# Mutations in a minibinder against glutamine amidotransferase

Target, glutamine amidotransferase: MLLVVDNGSVYTQSLLNCIKELNIDFACHPFDEISNLDSVKYSSIILSGRRKNNPIMNVVNSQLIKHAVREKKPLLGICYGAEILALTLGGTIKKMNESRYGNHEIDITGINPLCAGKIQVFESHAFKVAKLSSSFIQIAKSTSCEFEIFQLDSLNIFGTQFHPEMSQDGKELLARFIDIQ

Starting minibinder: MKITAEMIKEELEELMLNFVRNLAEEEGLSLNEFAKKHVTDIFVGYDEDMDDYYLGQEYKDDDGEKIEDLHWFWNNKKDLEEIKKEVKKILKL

Predicted complex (target, then binder):
């Protein structure tokens, strides 16, 4: 079953609507309920974006990322979820000179199971992934963001700086992630 | 299980050390050798837009350029100052 972790994103309802249209088994829980869950029940994980910082949220998401790596579970980190994925596994973040908002084109730089070519995505972020450990592969970039999509080598663990739930190309990417077995 | 302030501090220390450790491995250096060569500062900063404190680092890349990157945000400055002190002690800075 798919677990969606709600970290307080303003886009969470749009994310849930996309997933509901795929007619799959999933549950959505806020980050502060995750410690009460039976992890065996969930075979894949989506980490949402956030509105506010919360140190407990950071620990919970970081522990889920480590769990997904150990158990080789598919995981997608969205915006904040991508940032905490990078941080957990030895990366850093950086504040952008100017916040990004709206539709942008990104370039796919490597063969991957989620997307190809040039795609249009919705950006809403003030921070970006600045450094990744050598265990990650860059999948996509833009002029202002080197790591639009990245993947942990040999695992179905991905981060997107953009919100895939908020654009047509992003929704296709999201559907392909959910189809990963 | 209840997440305590101590657990949060330990996780943030680990995140900072993991970054330095990964870079040290890529260069074939010990943690302390890399930190001595490249890390110029570990600091507590404040971000007005987030209204939060953060732990940051300054380091030099192979070209000698100074790079500032951020890690974790936390609203308790004293806790971040303690984490900074412990991380510097481990890195022998």
């Amino acid at each position: 079953m798919l677990l969606v972790v709600d970290n307080g994103s303003v886009y969470t309802q749009s994310l849930l609507n996309c997933i509901k249209e795929l007619n799959i088994d999933f549950a959505c829980h806020p980050f502060d309920e995750i410690s009460n869950l039976d992890s065996v029940k969930y075979s894949s994980i989506i980490l949402s974006g956030r509105r506010k910082n919360n140190p407990i949220m950071n620990v919970v998401n970081s522990q889920l990322i480590k769990h997904a790596v150990r158990e080789k579970k598919p995981l997608l980190g969205i915006c904040y979820g991508a940032e905490i994925l990078a941080l957990t596994l030895g990366g850093t973040i950086k504040k952008m000179n100017e916040s990004r908002y709206g539709n942008h084109e990104i370039d796919i730089t490597g063969i991957n199971p989620l997307c190809a070519g040039k795609i249009q995505v919705f950006e809403s972020h003030a921070f970006k992934v600045a450094k990744l450990s050598s265990s990650f592969i860059q999948i996509a970039k833009s002029t202002s963001c080197e790591f639009e999509i990245f993947q942990l080598d040999s695992l179905n663990i991905f981060g997107t700086q953009f919100h895939p739930e908020m654009s047509q190309d992003g929704k296709e990417l999201l559907a392909r992630f959910i189809d990963i077995q | 299980m209840k997440i305590t302030a101590e657990m949060i501090k330990e996780e943030l220390e680990e995140l900072m050390l993991n970054f330095v450790r990964n870079l040290a491995e890529e260069e074939g250096l010990s943690l302390n050798e890399f930190a001595k060569k490249h890390v110029t500062d570990i600091f507590v900063g404040y971000d007005e837009d987030m209204d939060d404190y953060y732990l940051g680092q300054e380091y030099k890349d192979d070209d000698g350029e100074k790079i500032e990157d951020l890690h974790w945000f936390w609203n308790n400055k004293k806790d971040l100052e303690e984490i900074k002190k412990e991380v510097k002690k481990i890195l022998k800075l």

All structures and outcomes described here were computed, and none was measured.

## Helix 1 and the strand 3 pairing

The first candidate carried the binder mutations Phe19→Ser/Asp47→Lys/Ile67→Pro, and computed binding went down. Phe19 in helix 1 had covered target Gly90, Gly91, Thr92 and Lys131, whereas serine only grazed the first three. Lys47 replaced a salt bridge to target Lys95 with a like charge, and Pro67 lost a marginal contact with target Lys94.

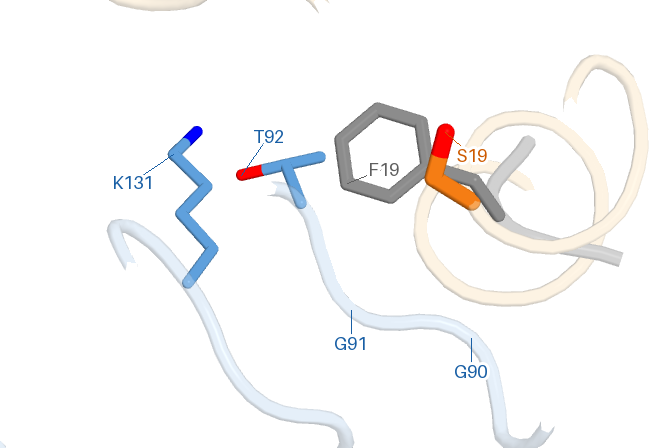
Phe19→Ser beside target Gly90, Gly91, Thr92 and Lys131, with the old side chain gray, the new one orange and target residues blue. Here and below, any dashes link polar atoms that lie close in one sampled model; the text counts only contacts that most of the models share.

With Ile8→Phe/Glu14→Gln/Tyr59→Val, computed binding fell sharply. Phe8 kept isoleucine's contacts with target Pro55 and Val59, but neutral Gln14 lost the salt bridge to target Lys66, and the shorter Val59 on the binder no longer reached target Lys131.

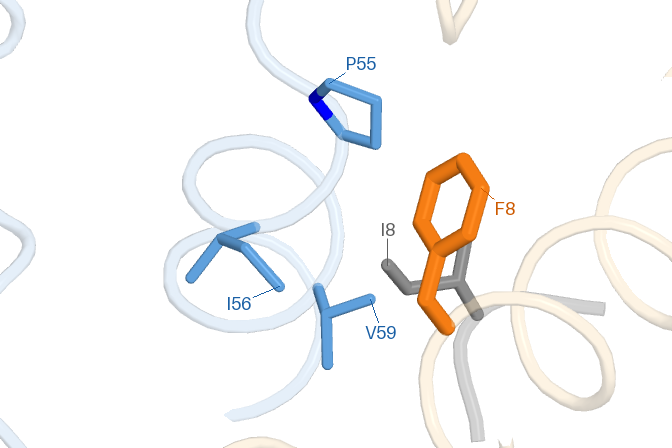
Ile8→Phe with target Pro55, Ile56 and Val59.

Ile3→Tyr/Leu70→Lys lowered computed binding. Tyr3 added contact with target Val60 and a hydrogen bond to target Gln63. In strand 3, however, Lys70 lost leucine's packing and backbone pairing with target Ile93, which may have outweighed those gains.

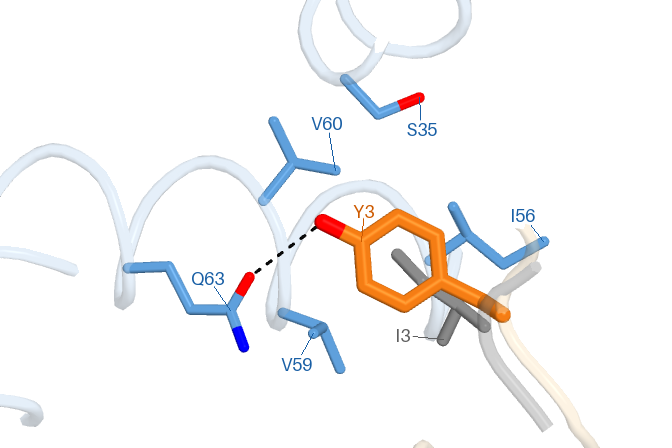
Ile3→Tyr near target Ile56, Val59, Val60 and Gln63.

Computed binding went down for Phe19→Gln/Asp69→Ile/Leu70→Ala. Gln19 lost contact with target Lys131, and uncharged Ile69 gave up a hydrogen bond to target Thr92 and a salt bridge to target Lys94. Ala70 retained the backbone pairing with target Ile93 but not the packing.

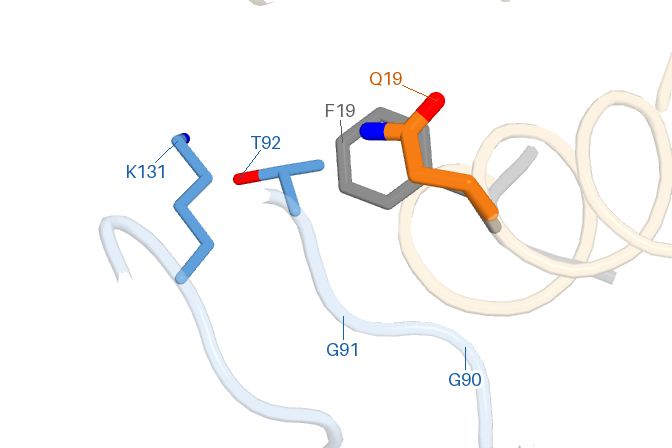
Phe19→Gln beside target Gly90, Gly91, Thr92 and Lys131.

Ile3→Thr/Leu15→Pro/Leu70→Val sent computed binding far down. No reliable binding arrangement was predicted, so contacts could not be compared. Leu15 had rested against target Thr88, and proline, lacking a backbone amide hydrogen, may have disrupted helix 1.

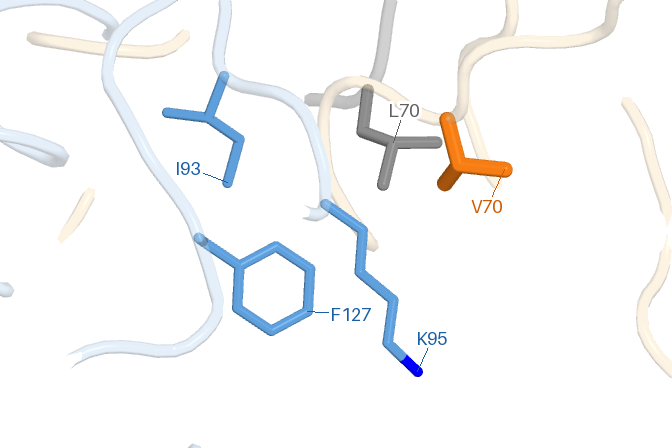
Leu70→Val laid onto the parent's pose, with target Ile93, Lys95 and Phe127.

## The loop at position 50 and the central interface

With Met50→Glu/Asn75→Asp, computed binding went up, and this candidate became the parent sequence. Met50 had lain against target Arg50, Asn53 and Phe127. Glutamate kept the phenylalanine contact and formed a salt bridge with the arginine, a plausible source of the gain. Binder position 75 had no stable target contact before or after.

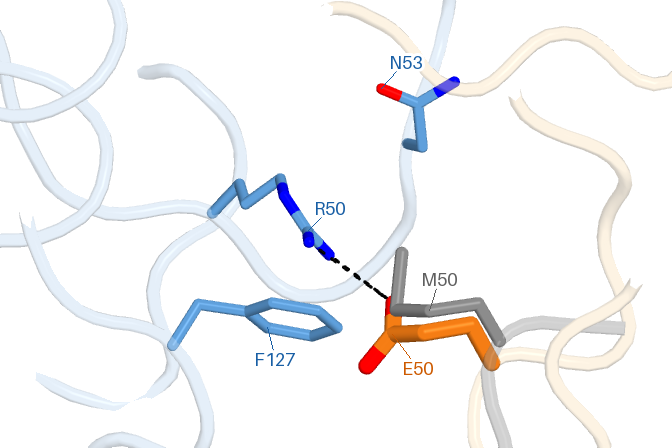
Met50→Glu with target Arg50, Asn53 and Phe127.

Adding Leu15→Gln/Leu70→Ile/His71→Thr raised computed binding, and all three mutations were carried forward. Gln15 stayed against target Leu87 and added a hydrogen bond to target Ser62, which leucine's side chain could not make. Ile70 preserved the pairing with target Ile93, while Thr71 had less contact with target Leu87 than histidine. Both new strand residues were β-branched and may have stabilized strand 3.

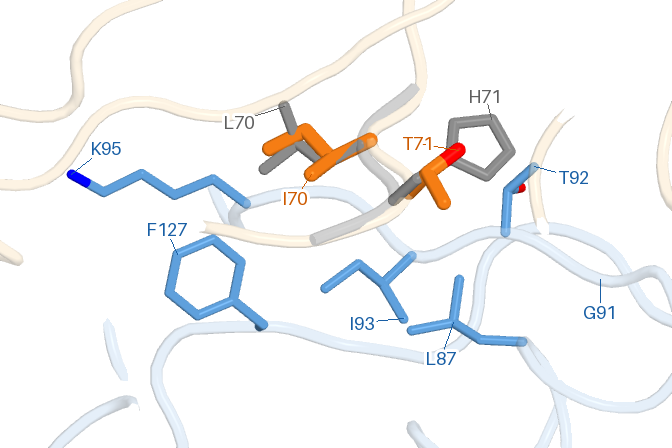
Leu70→Ile/His71→Thr near target Leu87, Thr92, Ile93 and Phe127.

Leu12→Ala/Asn32→Gln/Gln57→Ile moved computed binding up and gave the next parent sequence. None of the new residues contacted the target consistently, and faint contacts of Leu12 with target Asn58 and Gln57 with target Thr92 disappeared. Elsewhere, binder Gln15 gained packing against target Thr88, and binder Phe19 against target Gly90 and Gly91, although helix 1 lost hydrogen bonds. The contacts did not clearly explain the gain.

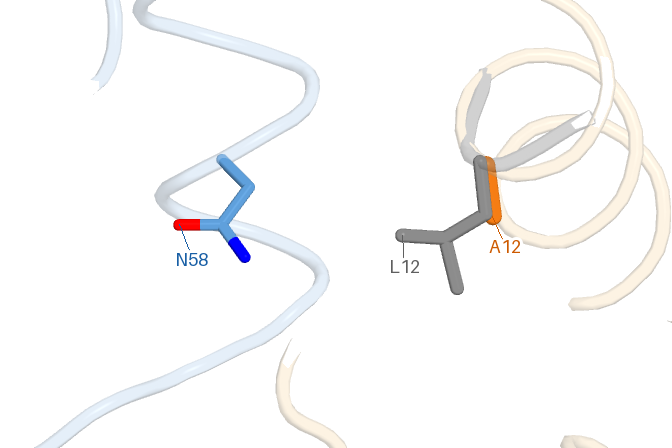
Leu12→Ala beside target Asn58.

## The target's glycine loop, adjoining strand and Pro55 patch

For Phe19→Asp/Asn22→Glu, computed binding dropped steeply. Glu22 gained hydrogen bonds to target Ser133 and Ser134, but Asp19 kept only target Thr92 among the ring's partners. Glycines expose flat backbone, which probably suited an aromatic face better than a small charged group.

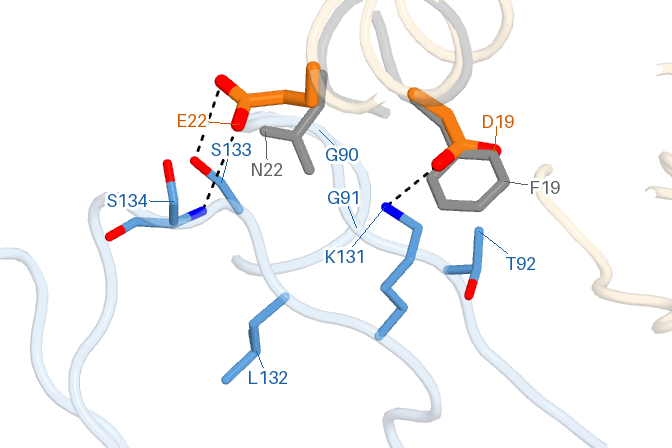
Phe19→Asp/Asn22→Glu with target Gly90 to Thr92 and Lys131 to Ser134.

Ile70→Phe/Thr71→Trp left computed binding about level, and the parent sequence was retained. Phe70 kept the backbone pairing, while Trp71 traded target Leu87 for target Ile93, Lys94, Lys95 and Phe127. Lost hydrogen bonds from binder Asp52, Asp69 and Phe73 may have offset the broader packing.

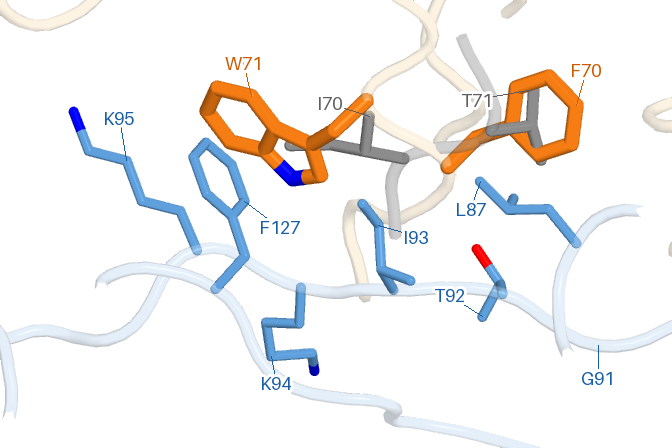
Ile70→Phe/Thr71→Trp with target Leu87, Gly91 to Lys95 and Phe127.

After Ile8→Asp/Trp74→Ile, computed binding went down. Asp8 still met target Pro55 and Val59, but placed a charge against these nonpolar side chains. Ile74 lost tryptophan's packing against the same proline, so either mutation could have contributed.

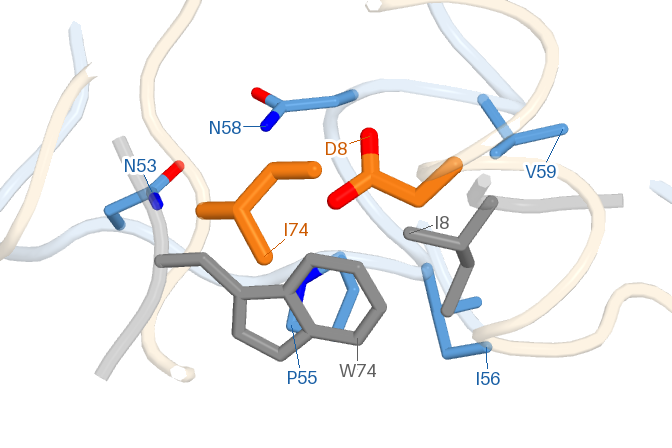
Ile8→Asp/Trp74→Ile near target Asn53, Pro55 and Val59.

Gln15→Asn/Asp69→Asn/Thr71→Gly reduced computed binding. The shorter Asn15 lost its hydrogen bond to target Ser62 and its contact with target Thr88. Asn69 still bonded to target Thr92 but lacked the charge for a salt bridge with target Lys94, and Gly71 only brushed target Leu87.

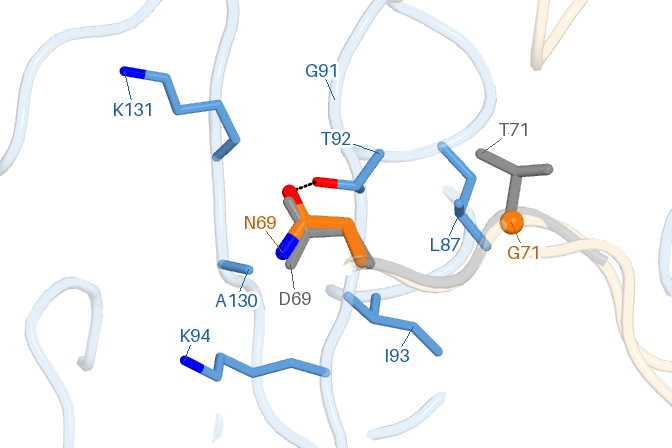
Asp69→Asn/Thr71→Gly with target Leu87, Thr92, Ile93 and Lys94.

With Ile70→Gly/Trp72→Phe/Phe73→Tyr, computed binding held roughly steady, and the mutations were not kept. Gly70 paired with target Ile93 despite having no side chain, suggesting that the backbone mattered most there. Phe72 preserved contact with target Pro55 and Asn58. Tyr73 kept the backbone bond to target Asn53 and gained packing against target Ile93.

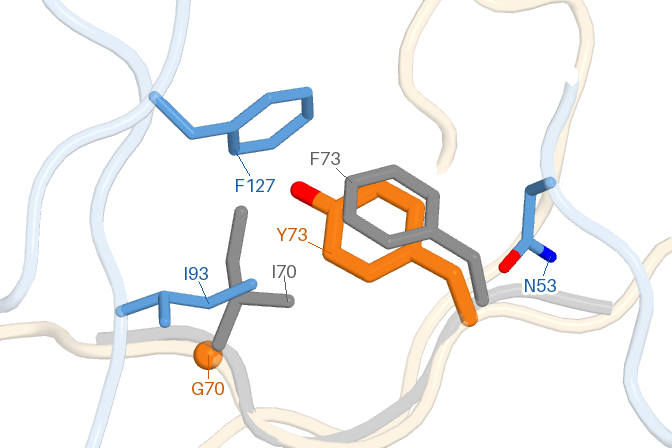
Ile70→Gly/Phe73→Tyr with target Asn53, Ile93 and Phe127.

## The helix 1 face and strand 3 side chains

Ile8→Ala/Phe19→Lys/Val44→Met produced a large fall in computed binding. Ala8 lost target Pro55 and scarcely reached target Val59, while Lys19 retained only target Thr92, so helix 1 lost packing at separate sites. Binder position 44 made no stable target contact with either side chain.

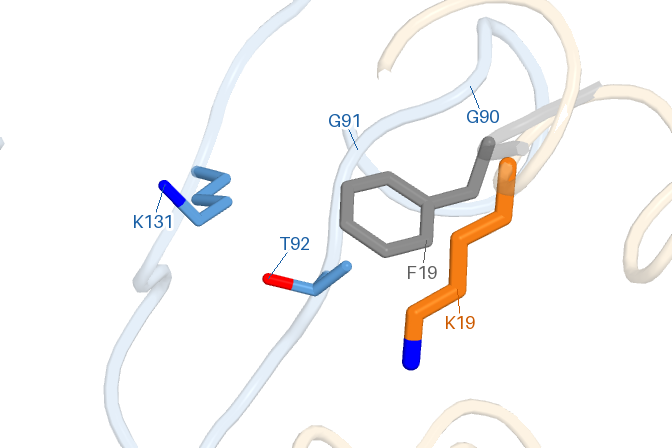
Phe19→Lys beside target Gly90, Gly91, Thr92 and Lys131.

Met7→Ile/Trp72→Phe/Phe73→Met made little difference to computed binding and was not carried forward. Binder position 7 remained peripheral, and Phe72 again kept tryptophan's contacts. Met73 held the backbone bond to target Asn53 and the packing against target Phe127, suggesting that a ring was dispensable there.

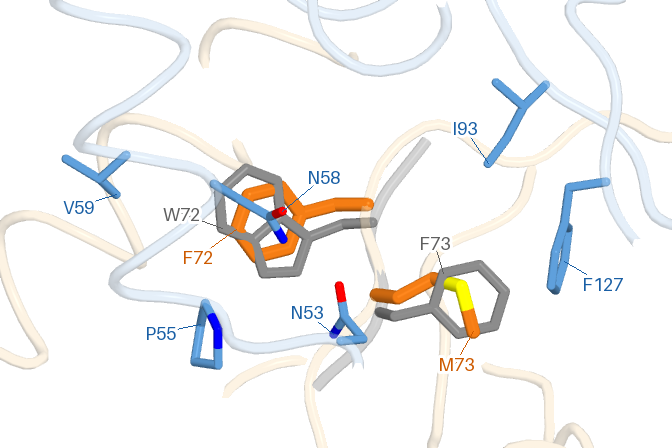
Trp72→Phe/Phe73→Met with target Asn53, Pro55, Asn58 and Phe127.

Under Glu11→Tyr/Asn18→Ala/Ile67→Gln, computed binding was essentially unchanged, and the parent sequence stood. Target Lys66 lost its salt bridges to binder positions 11 and 14. In possible compensation, Tyr11 reached target Gln63 and Gln67 formed a hydrogen bond to target Lys94. Binder position 18 stayed marginal.

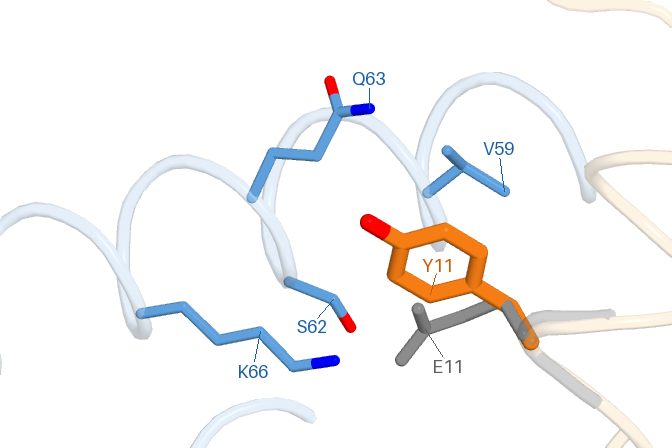
Glu11→Tyr with target Val59, Ser62, Gln63 and Lys66.

Glu11→Asp/Asp69→Lys/Ile70→Lys drove computed binding far down. Asp11 preserved the salt bridge to target Lys66, making strand 3 the likelier cause. Lys69 reversed the charge that had paired with target Lys94 and lost the hydrogen bond to target Thr92. Lys70 again lost the backbone pairing with target Ile93.

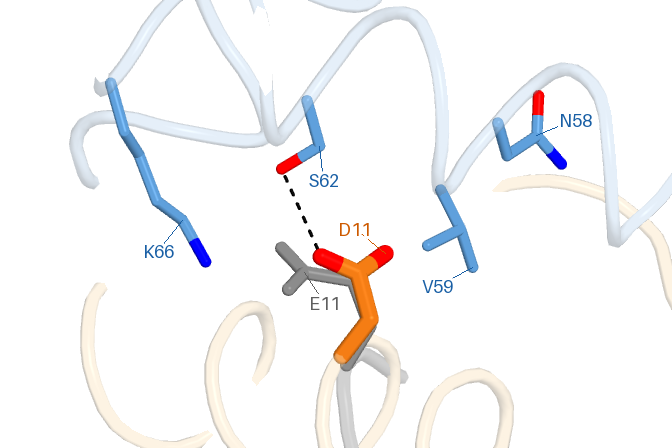
Glu11→Asp with target Asn58, Val59, Ser62 and Lys66.

With Ile8→Ser/Phe19→Ser/Trp72→Phe, computed binding went down sharply. The binder shifted, leaving Ser8 and Phe72 without stable target contacts, and Ser19 exchanged the ring's packing for a hydrogen bond to the backbone of target Gly91. Because Phe72 had been tolerated in other combinations, the small polar serines were the more probable cause.

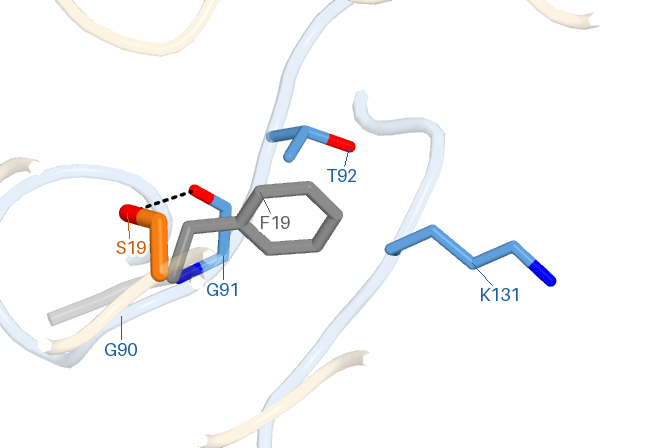
Phe19→Ser beside target Gly90, Gly91, Thr92 and Lys131.

## The whole interface

The best design combined Leu12→Ala/Leu15→Gln/Asn32→Gln/Met50→Glu/Gln57→Ile/Leu70→Ile/His71→Thr/Asn75→Asp, and its computed binding was far above that of the starting sequence.

Final minibinder: MKITAEMIKEEAEEQMLNFVRNLAEEEGLSLQEFAKKHVTDIFVGYDEDEDDYYLGIEYKDDDGEKIEDITWFWDNKKDLEEIKKEVKKILKL

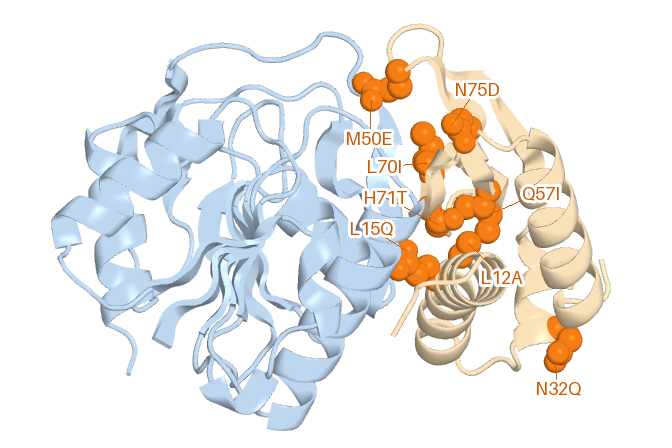
The final complex, with the target pale blue, the binder pale orange and side chains that differ from the start as orange spheres.

Because mutations always came in groups, preferences at single positions remained inferences. On helix 1, the predictions favored phenylalanine at binder position 19, over target Gly90 to Thr92 and Lys131, and a hydrophobic residue such as isoleucine at position 8, against target Pro55 and Val59. Glutamine at binder position 15 had the length and polarity to bond with target Ser62.

On strand 3, they favored backbone pairing between binder position 70 and target Ile93, which tolerated side chains of very different sizes. Large, mostly nonpolar residues suited binder positions 72 to 74, near target Pro55 and Phe127. Acidic binder residues matched the surrounding positive charges: Glu50 with target Arg50, Asp69 with target Lys94, Asp47 with target Lys95 and, less strictly, Glu11 and Glu14 with target Lys66.

The predictions argued against polar or charged residues at binder position 19, small or charged ones at 8, proline within helix 1, lysine at 70, and removal of the negative charge at 69.